# Designing a minibinder against a UspA-family universal stress protein

The target, a nucleotide-binding universal stress protein of the UspA family: MYERILLATNGGVASEDAEAHAIELAASMDATLHVLYVVDEAVTTAYSGDEYVDEAEGPEHGLEEHGRETLDGVRERASEAGVETIDAMRYGDPAEAVVAYADDEDADLLVLGTKRRPDEYRSLLGSVTDRVVRLTHRPTTVVKTETAD

The starting design, a 69-residue minibinder: GIDIFLYFKEDVSEEKIEELKEEMKKFKDKANLFAVRIFDDDGNLKEKFYKYKNGEWVELDEEEVKELQ

Predicted complex (target, then binder):
Amino acid sequence: MYERILLATNGGVASEDAEAHAIELAASMDATLHVLYVVDEAVTTAYSGDEYVDEAEGPEHGLEEHGRETLDGVRERASEAGVETIDAMRYGDPAEAVVAYADDEDADLLVLGTKRRPDEYRSLLGSVTDRVVRLTHRPTTVVKTETAD
Amino acid sequence: GIDIFLYFKEDVSEEKIEELKEEMKKFKDKANLFAVRIFDDDGNLKEKFYKYKNGEWVELDEEEVKELQ
Repeated sequence: MYERILLATNGGVASEDAEAHAIELAASMDATLHVLYVVDEAVTTAYSGDEYVDEAEGPEHGLEEHGRETLDGVRERASEAGVETIDAMRYGDPAEAVVAYADDEDADLLVLGTKRRPDEYRSLLGSVTDRVVRLTHRPTTVVKTETAD
Repeated sequence: GIDIFLYFKEDVSEEKIEELKEEMKKFKDKANLFAVRIFDDDGNLKEKFYKYKNGEWVELDEEEVKELQ
């Protein structure tokens, strides 16, 4: 029985298909959808040193603002499908944060997205996704989106 | 379309695996490829690939799998 589904999303290029799949699964299984955005501390640290999370990029909360927009978008689409969501934002290493959140909330299923590059081995995962599937003992669905460019 | 990969550790019950596989039939029109991947206790990965045919997920044979890779 699957009652709690965790979608980990970064709002990136390949995220929409995984987000849609997670919403459809939650609706079909009558499950609650947890939507997690992880602010990657490695990226945040690099941005603080020589990056573009500053006033020149517009809003001053770059990654956090992107995360909120991502979560709001998924929540809105999930609501249209009649799916209850619980939004969360975490800070740290993405793979560790995803696994920890899944354990804390006792998720029954994880949903992750990744992209497939042309000419790339079809089963190849991105580094964060690969680490999550190796670390977690929870069932995980990985949705690979093929990018045309 | 999309590719769907289901990942499990060996300690996940067969019943839970089959429940999810059955649920994936609802996505037959979106899924170009469906795979089930299971890690054993040594960290080795065993996998089976499927295509939707006549109302069921049909496992691909070795030759068909080689053509995907």

The binder's first strand pairs with the target strand running from Thr140 to Lys144. On one side, its first helix covers target His21, Glu24, Leu25 and Ser28 and reaches Tyr2. On the other, its sheet faces target Val133, Arg134 and the stretch from Arg116 to Leu125.

All structures and binding effects here are computed, not measured, and may be mistaken. Each variant is built on the best design so far and compared with it.

## The first helix and the paired strand

L20I+F27Y is predicted to be deleterious. Binder Leu20 rests on target Tyr2 and Leu109, whereas isoleucine keeps only Tyr2. Binder Tyr27 gains hydrogen bonds to target His21 and Glu24 but gives up phenylalanine's contact with Leu25. The new polar bonds may not repay the lost nonpolar packing, though either mutation could be responsible.

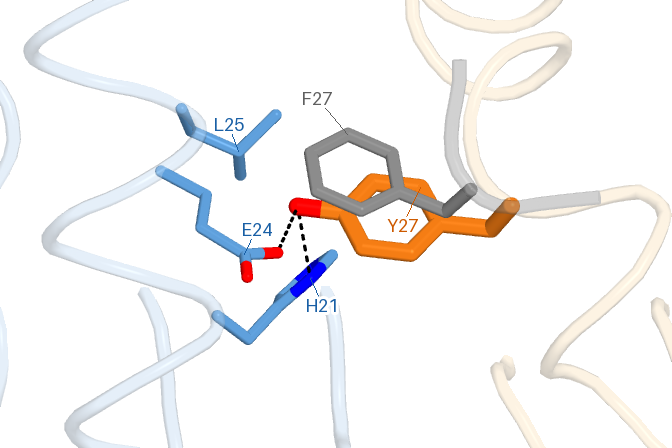
F27Y near target His21, Glu24 and Leu25, with the old side chain gray, the new one orange and target residues blue. Only one of the repeated predictions is pictured each time, with dashes for its possible hydrogen bonds; some don't hold up in repeat predictions, and the text doesn't count them.

With L6A+Y7F+F39Y, computed binding goes down. Binder Ala6 hardly reaches target Thr141, which leucine packs against. Binder Phe7 retains its backbone bond to target Thr140 but loses Leu125, and binder Tyr39 largely withdraws from target Val133 and Arg134. Packing thins at every mutated position, so the cost cannot be assigned to one.

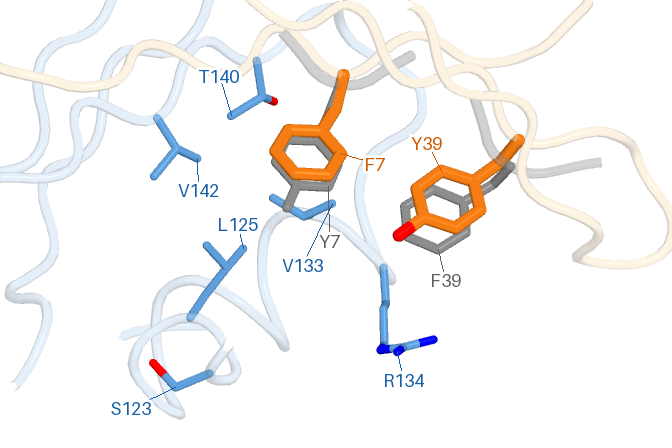
Y7F and F39Y with target Leu125, Val133, Arg134, Thr140 and Val142.

D3K+F27V is predicted to be harmful. Reversing the charge at binder position 3 trades a salt bridge with target Arg122 for one with Glu146, while the backbone bond to Lys144 survives. Binder Val27 only grazes target His21 and Glu24. Lysine may be less comfortable than aspartate among these mostly basic neighbours, but its effect is not isolated.

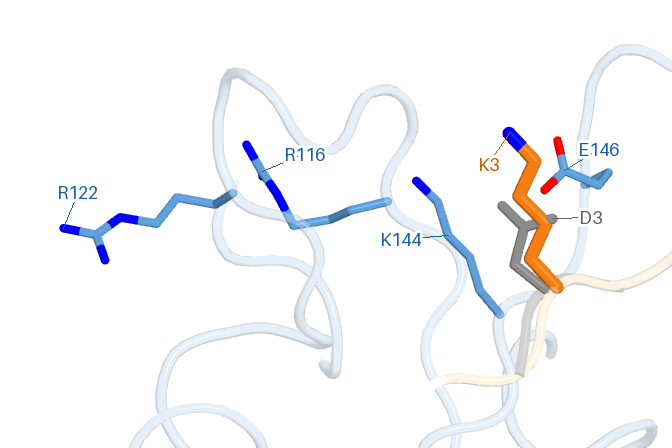
D3K among target Arg116, Arg122, Lys144 and Glu146.

Computed binding holds steady with K16M+L68W. Binder Met16 keeps lysine's backbone hydrogen bond and packing with target Tyr2, although it loses Pro139. Binder Trp68 lies against target Arg122, which leucine only brushes. The changes may be minor or may cancel, and neither is kept.

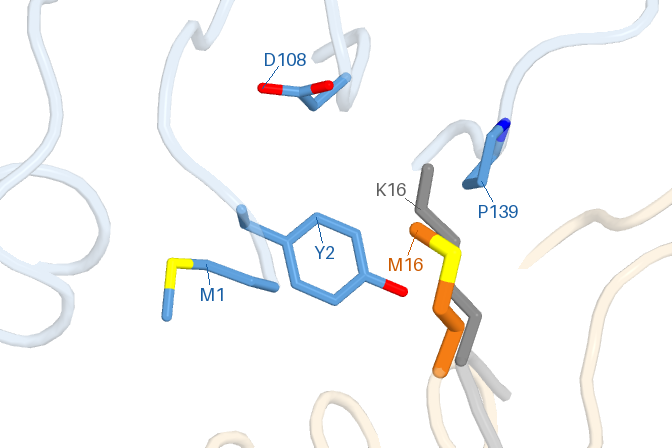
K16M beside target Met1, Tyr2, Asp108 and Pro139.

I4D+F39Y is predicted to be strongly deleterious. The binder no longer has a reliable placement, so no new contacts can be described. Binder Ile4 makes only light contact with target His21, Thr141 and Val142, but it lies within the pairing strand. Aspartate is a poor strand former and costly to bury, which could explain the result. F39Y, present in both of the last unfavorable strand variants that alter position 39, may also contribute.

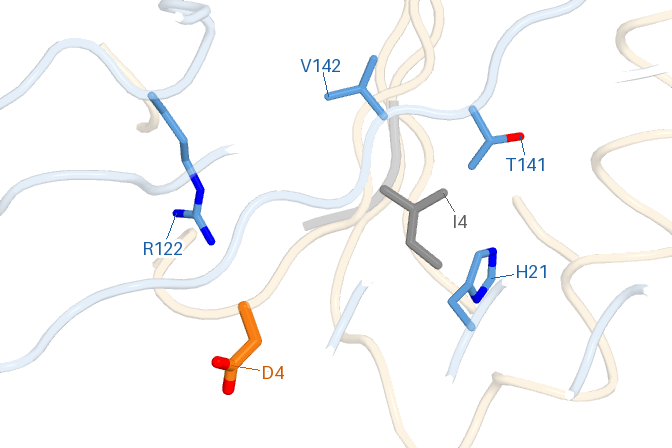
I4D laid onto the earlier design's pose, near target His21, Thr141 and Val142.

## The binder's sheet and chain ends

N32Q+Q69Y is predicted to be neutral and is not kept. The longer binder Gln32 hydrogen-bonds to target Arg122, and binder Tyr69 settles on target Ser123, where the old residues scarcely meet the target. Binder Leu68 also gains a backbone bond to Arg122. Extra contacts at the rim need not improve computed binding, perhaps because they compete with water.

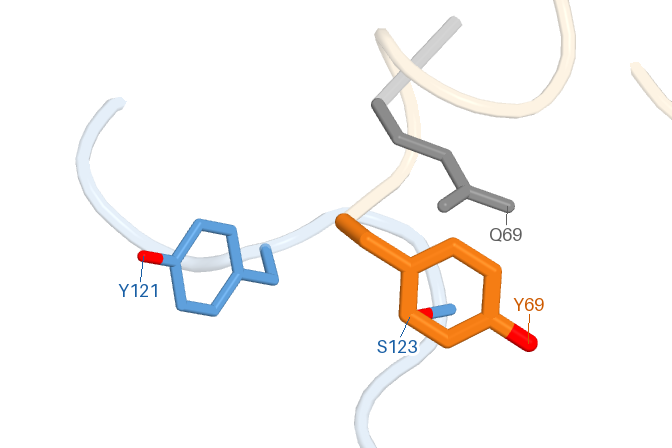
Q69Y next to target Tyr121 and Ser123.

Computed binding goes up with G1S+F5Y+R37V, which becomes the best design so far. Binder Ser1 gains a hydrogen bond to target Glu146. Binder Tyr5 preserves phenylalanine's backbone bond to target Val142 and its packing on Lys144, but leaves Ser123. Binder Val37 drops arginine's bond to the Ser123 backbone.

Elsewhere, binder Glu47 forms a salt bridge with target Arg134, while binder Phe39 loses its packing there. Valine favors strands, and removing an arginine near a basic surface may ease repulsion, but the three mutations share the credit.

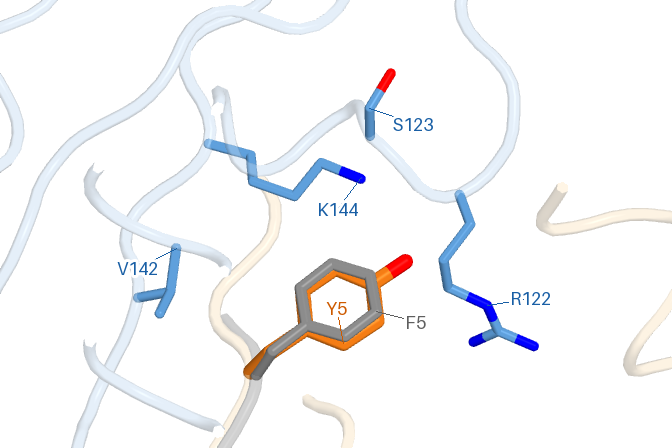
F5Y with target Arg122, Ser123, Val142 and Lys144.

V12I+F49W+Q69N is predicted to be very harmful. Binder Ile12 loses valine's contact with target Pro139, binder Trp49 newly meets target Arg122, and position 69 remains peripheral. The binder shifts, and its Lys16 lets go of target Tyr2. Added bulk may push it out of place, at a cost the tryptophan contact does not recover.

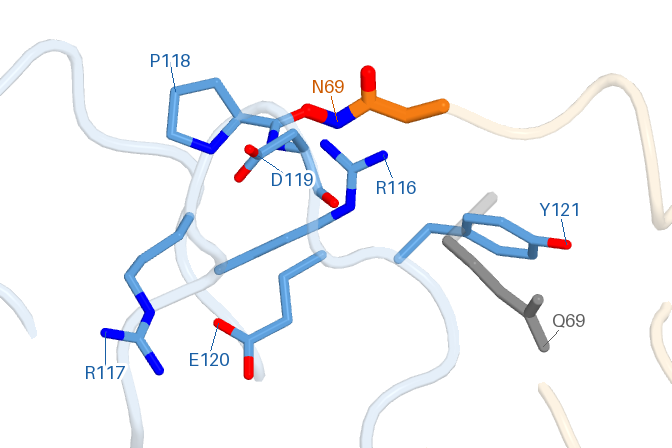
Q69N near target Asp119, Glu120 and Tyr121, with the old binder laid onto the new pose.

Computed binding also falls sharply with F34I+D61T+Q69N. Binder positions 34 and 61 have no stable target contact before or after, and Asn69 loses even glutamine's faint ones. The salt bridge from binder Glu47 to target Arg134 disappears. These contacts hardly explain so large a drop; a disturbance of the binder's own fold is one possibility.

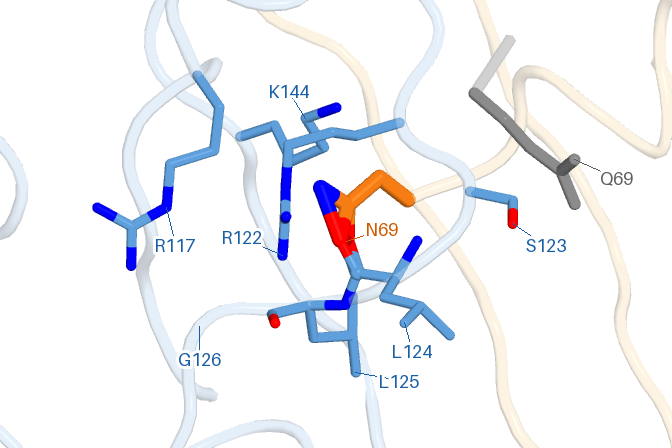
Q69N with target Arg117, Arg122, Leu124 and Lys144, the old binder superposed on the new pose.

## Where the first helix meets the target strand

M24L+Q69N is predicted to be beneficial and is carried forward. Binder Met24 lies on target His21 and Leu25, whereas leucine packs against Thr141 on the paired strand. Binder Ile17 also gains target Pro139, although binder Asp11 loses its bond to target His137. Asn69 remains at the fringe and also occurs in the two preceding variants. Leu24 is therefore the likelier source of the gain, perhaps because its branched shape fits this junction, though it is never tested alone.

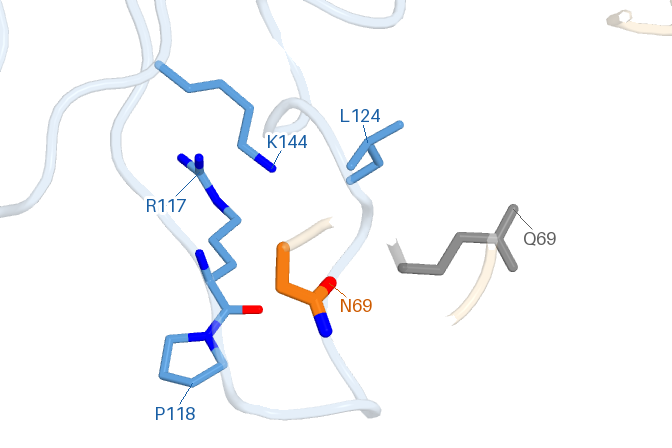
Q69N near target Arg117, Leu124 and Lys144, with the old binder placed on the new pose.

L6A+L45F lowers computed binding. Binder position 6 makes only slight contact with the target strand as either residue, but binder Phe45 loses leucine's packing on target Arg134. Binder Leu24 also leaves target Thr141. Both variants containing L6A are predicted to be harmful, suggesting that Leu6 supports the surrounding packing, although other mutations accompany it each time.

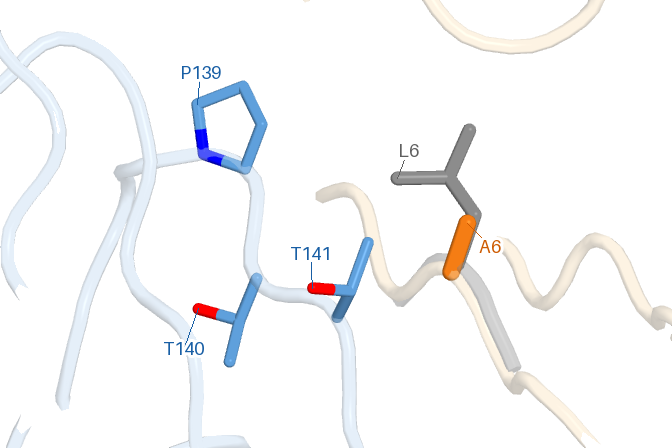
L6A opposite target Pro139, Thr140 and Thr141.

K16L+F27T is predicted to be severely deleterious. In the best design so far, binder Lys16 bonds to target Tyr2, packs on Tyr2 and Pro139, and forms a salt bridge with Asp108. Leucine loses all of this and merely skims Met1. Binder Thr27 retains little of phenylalanine's contact with the target helix, so both ends of the binder helix appear to loosen. The earlier Met16 variant keeps Tyr2 and is predicted to be harmless, hinting that a long, unbranched side chain matters more here than charge.

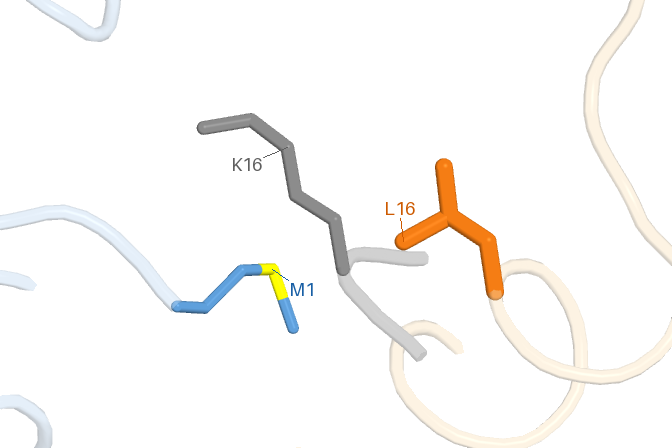
K16L near target Met1, with the old binder laid onto the new pose.

With L6F+L24Y, computed binding goes down steeply. Binder Phe6 now presses on target Thr141, while binder Tyr24 leaves Thr141 to pack on His21 and Leu25 and hydrogen-bond to His21. Farther along, binder Lys16 loses target Tyr2. The two rings may overfill the junction and displace the helix, even though their own contacts look attractive.

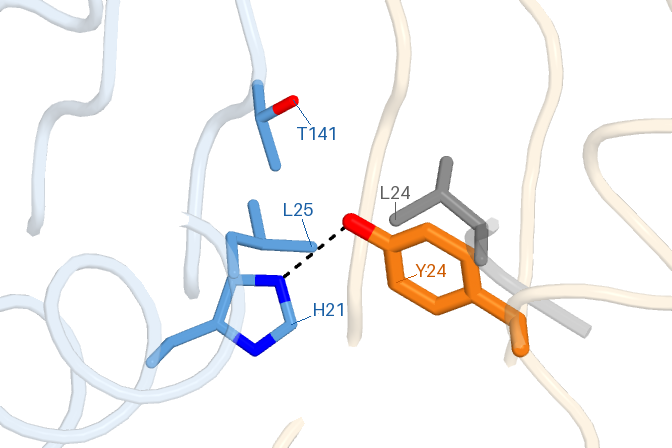
L24Y with target His21, Leu25 and Thr141.

## The rim of the interface

K9R+A31I+E67A is predicted to be harmful. Binder Arg9 keeps lysine's hydrogen bonds to the backbone of target Arg134 and Thr136 and adds packing on His137. Binder positions 31 and 67 stay clear of the target. However, binder Lys16 loses target Asp108 and Pro139, and binder Ile17 also leaves Pro139. The cost may be indirect, and its source is unclear.

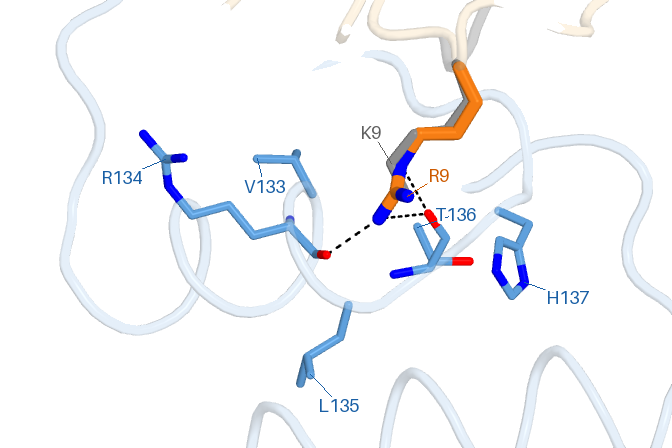
K9R beside target Arg134, Thr136 and His137.

F8Y+E23I+N69Q leaves computed binding about the same and is not adopted. Binder Tyr8 makes firmer contact with target Pro139 than phenylalanine does. Binder Ile23 still packs on target Met29 but cannot make glutamate's hydrogen bond to Ser28. Restoring glutamine at binder position 69 changes only glancing contacts, consistent with a tolerant chain end.

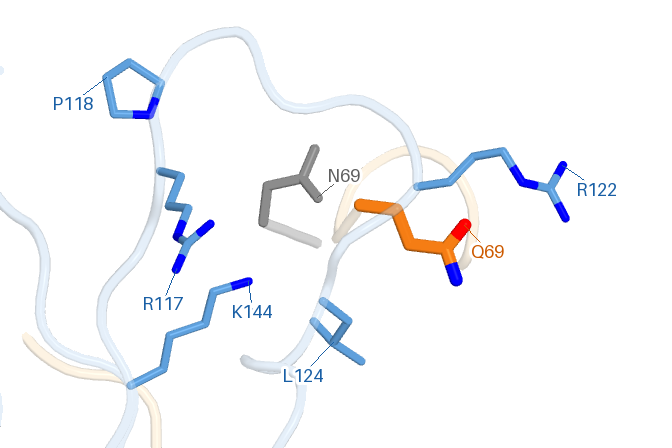
N69Q near target Arg117, Arg122, Leu124 and Lys144.

E19L+I38V is predicted to be harmless, with no gain, and is set aside. Binder Leu19 keeps glutamate's packing on target Tyr2 without its bond to the Met1 backbone. The smaller binder Val38 loses target Val133. Meanwhile, binder Lys9 and Asp11 regain target His137, and binder Val12 meets target Pro139, possibly offsetting the losses.

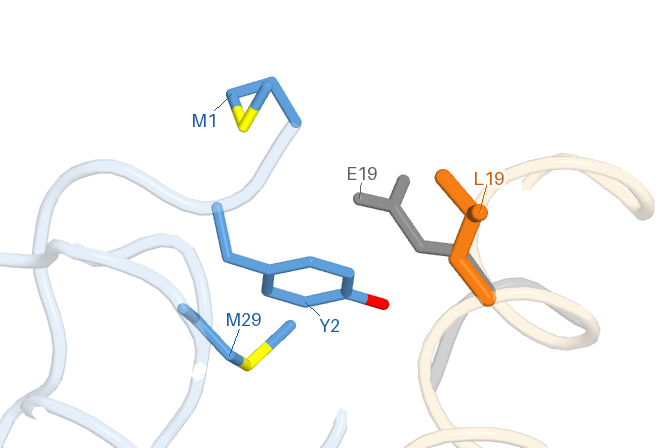
E19L with target Met1, Tyr2 and Met29.

For F27L+E47D, the predicted effect is neutral, so the best design so far stands. Binder Asp47 preserves the salt bridge to target Arg134 and no longer sits close to the like-charged Asp130. Binder Leu27 loses most of phenylalanine's packing on the target helix. Reduced repulsion may balance that loss, or the ring may be dispensable. Either way, lost packing at position 27 is not enough to explain the earlier declines.

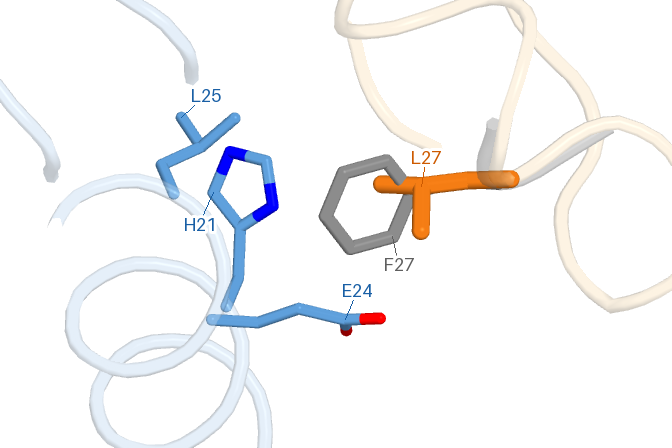
F27L facing target His21, Glu24 and Leu25.

## What this target wants from a binder

The best design overall carries G1S+F5Y+M24L+R37V+Q69N. It is predicted to bind far better than the starting design, and its interface is modelled with confidence.

Its sequence: SIDIYLYFKEDVSEEKIEELKEELKKFKDKANLFAVVIFDDDGNLKEKFYKYKNGEWVELDEEEVKELN

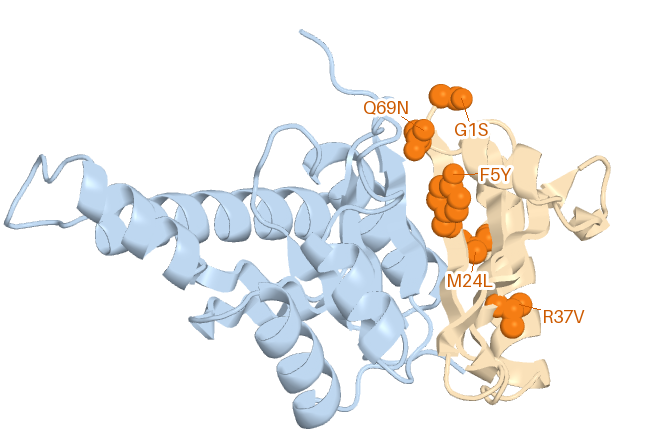
The whole final complex, with the target pale blue, the binder pale orange and side chains that differ from the start as orange spheres.

The predictions favor an intact strand pairing, with binder Asp3, Tyr5 and Tyr7 bonded through the backbone to target Lys144, Val142 and Thr140. Along this strand they favor an acid at position 3 for the target's nearby arginines, aliphatic residues at 4 and 6, and aromatic rings at 5 and 7. Binder Tyr7 covers target Leu125, Val133 and Val142, and binder Lys9 ties into the backbone of target Arg134 and Thr136.

On the binder helix, they favor a long side chain at 16 that holds target Tyr2, leucine at 20 against target Tyr2 and Leu109, and leucine at 24 against target Thr141. Phenylalanine at 27 covers the target helix, with leucine a possible substitute. Across the sheet, binder Leu45 and an acid at 47 suit target Arg134.

The predictions argue against charge at binder position 4, shrinking position 6, placing rings at both 6 and 24, and changes that detach the helix from target Tyr2. Extra contacts from the binder's C-terminal tail bring no evident gain. Because every variant combines mutations, these preferences for single positions remain inferences.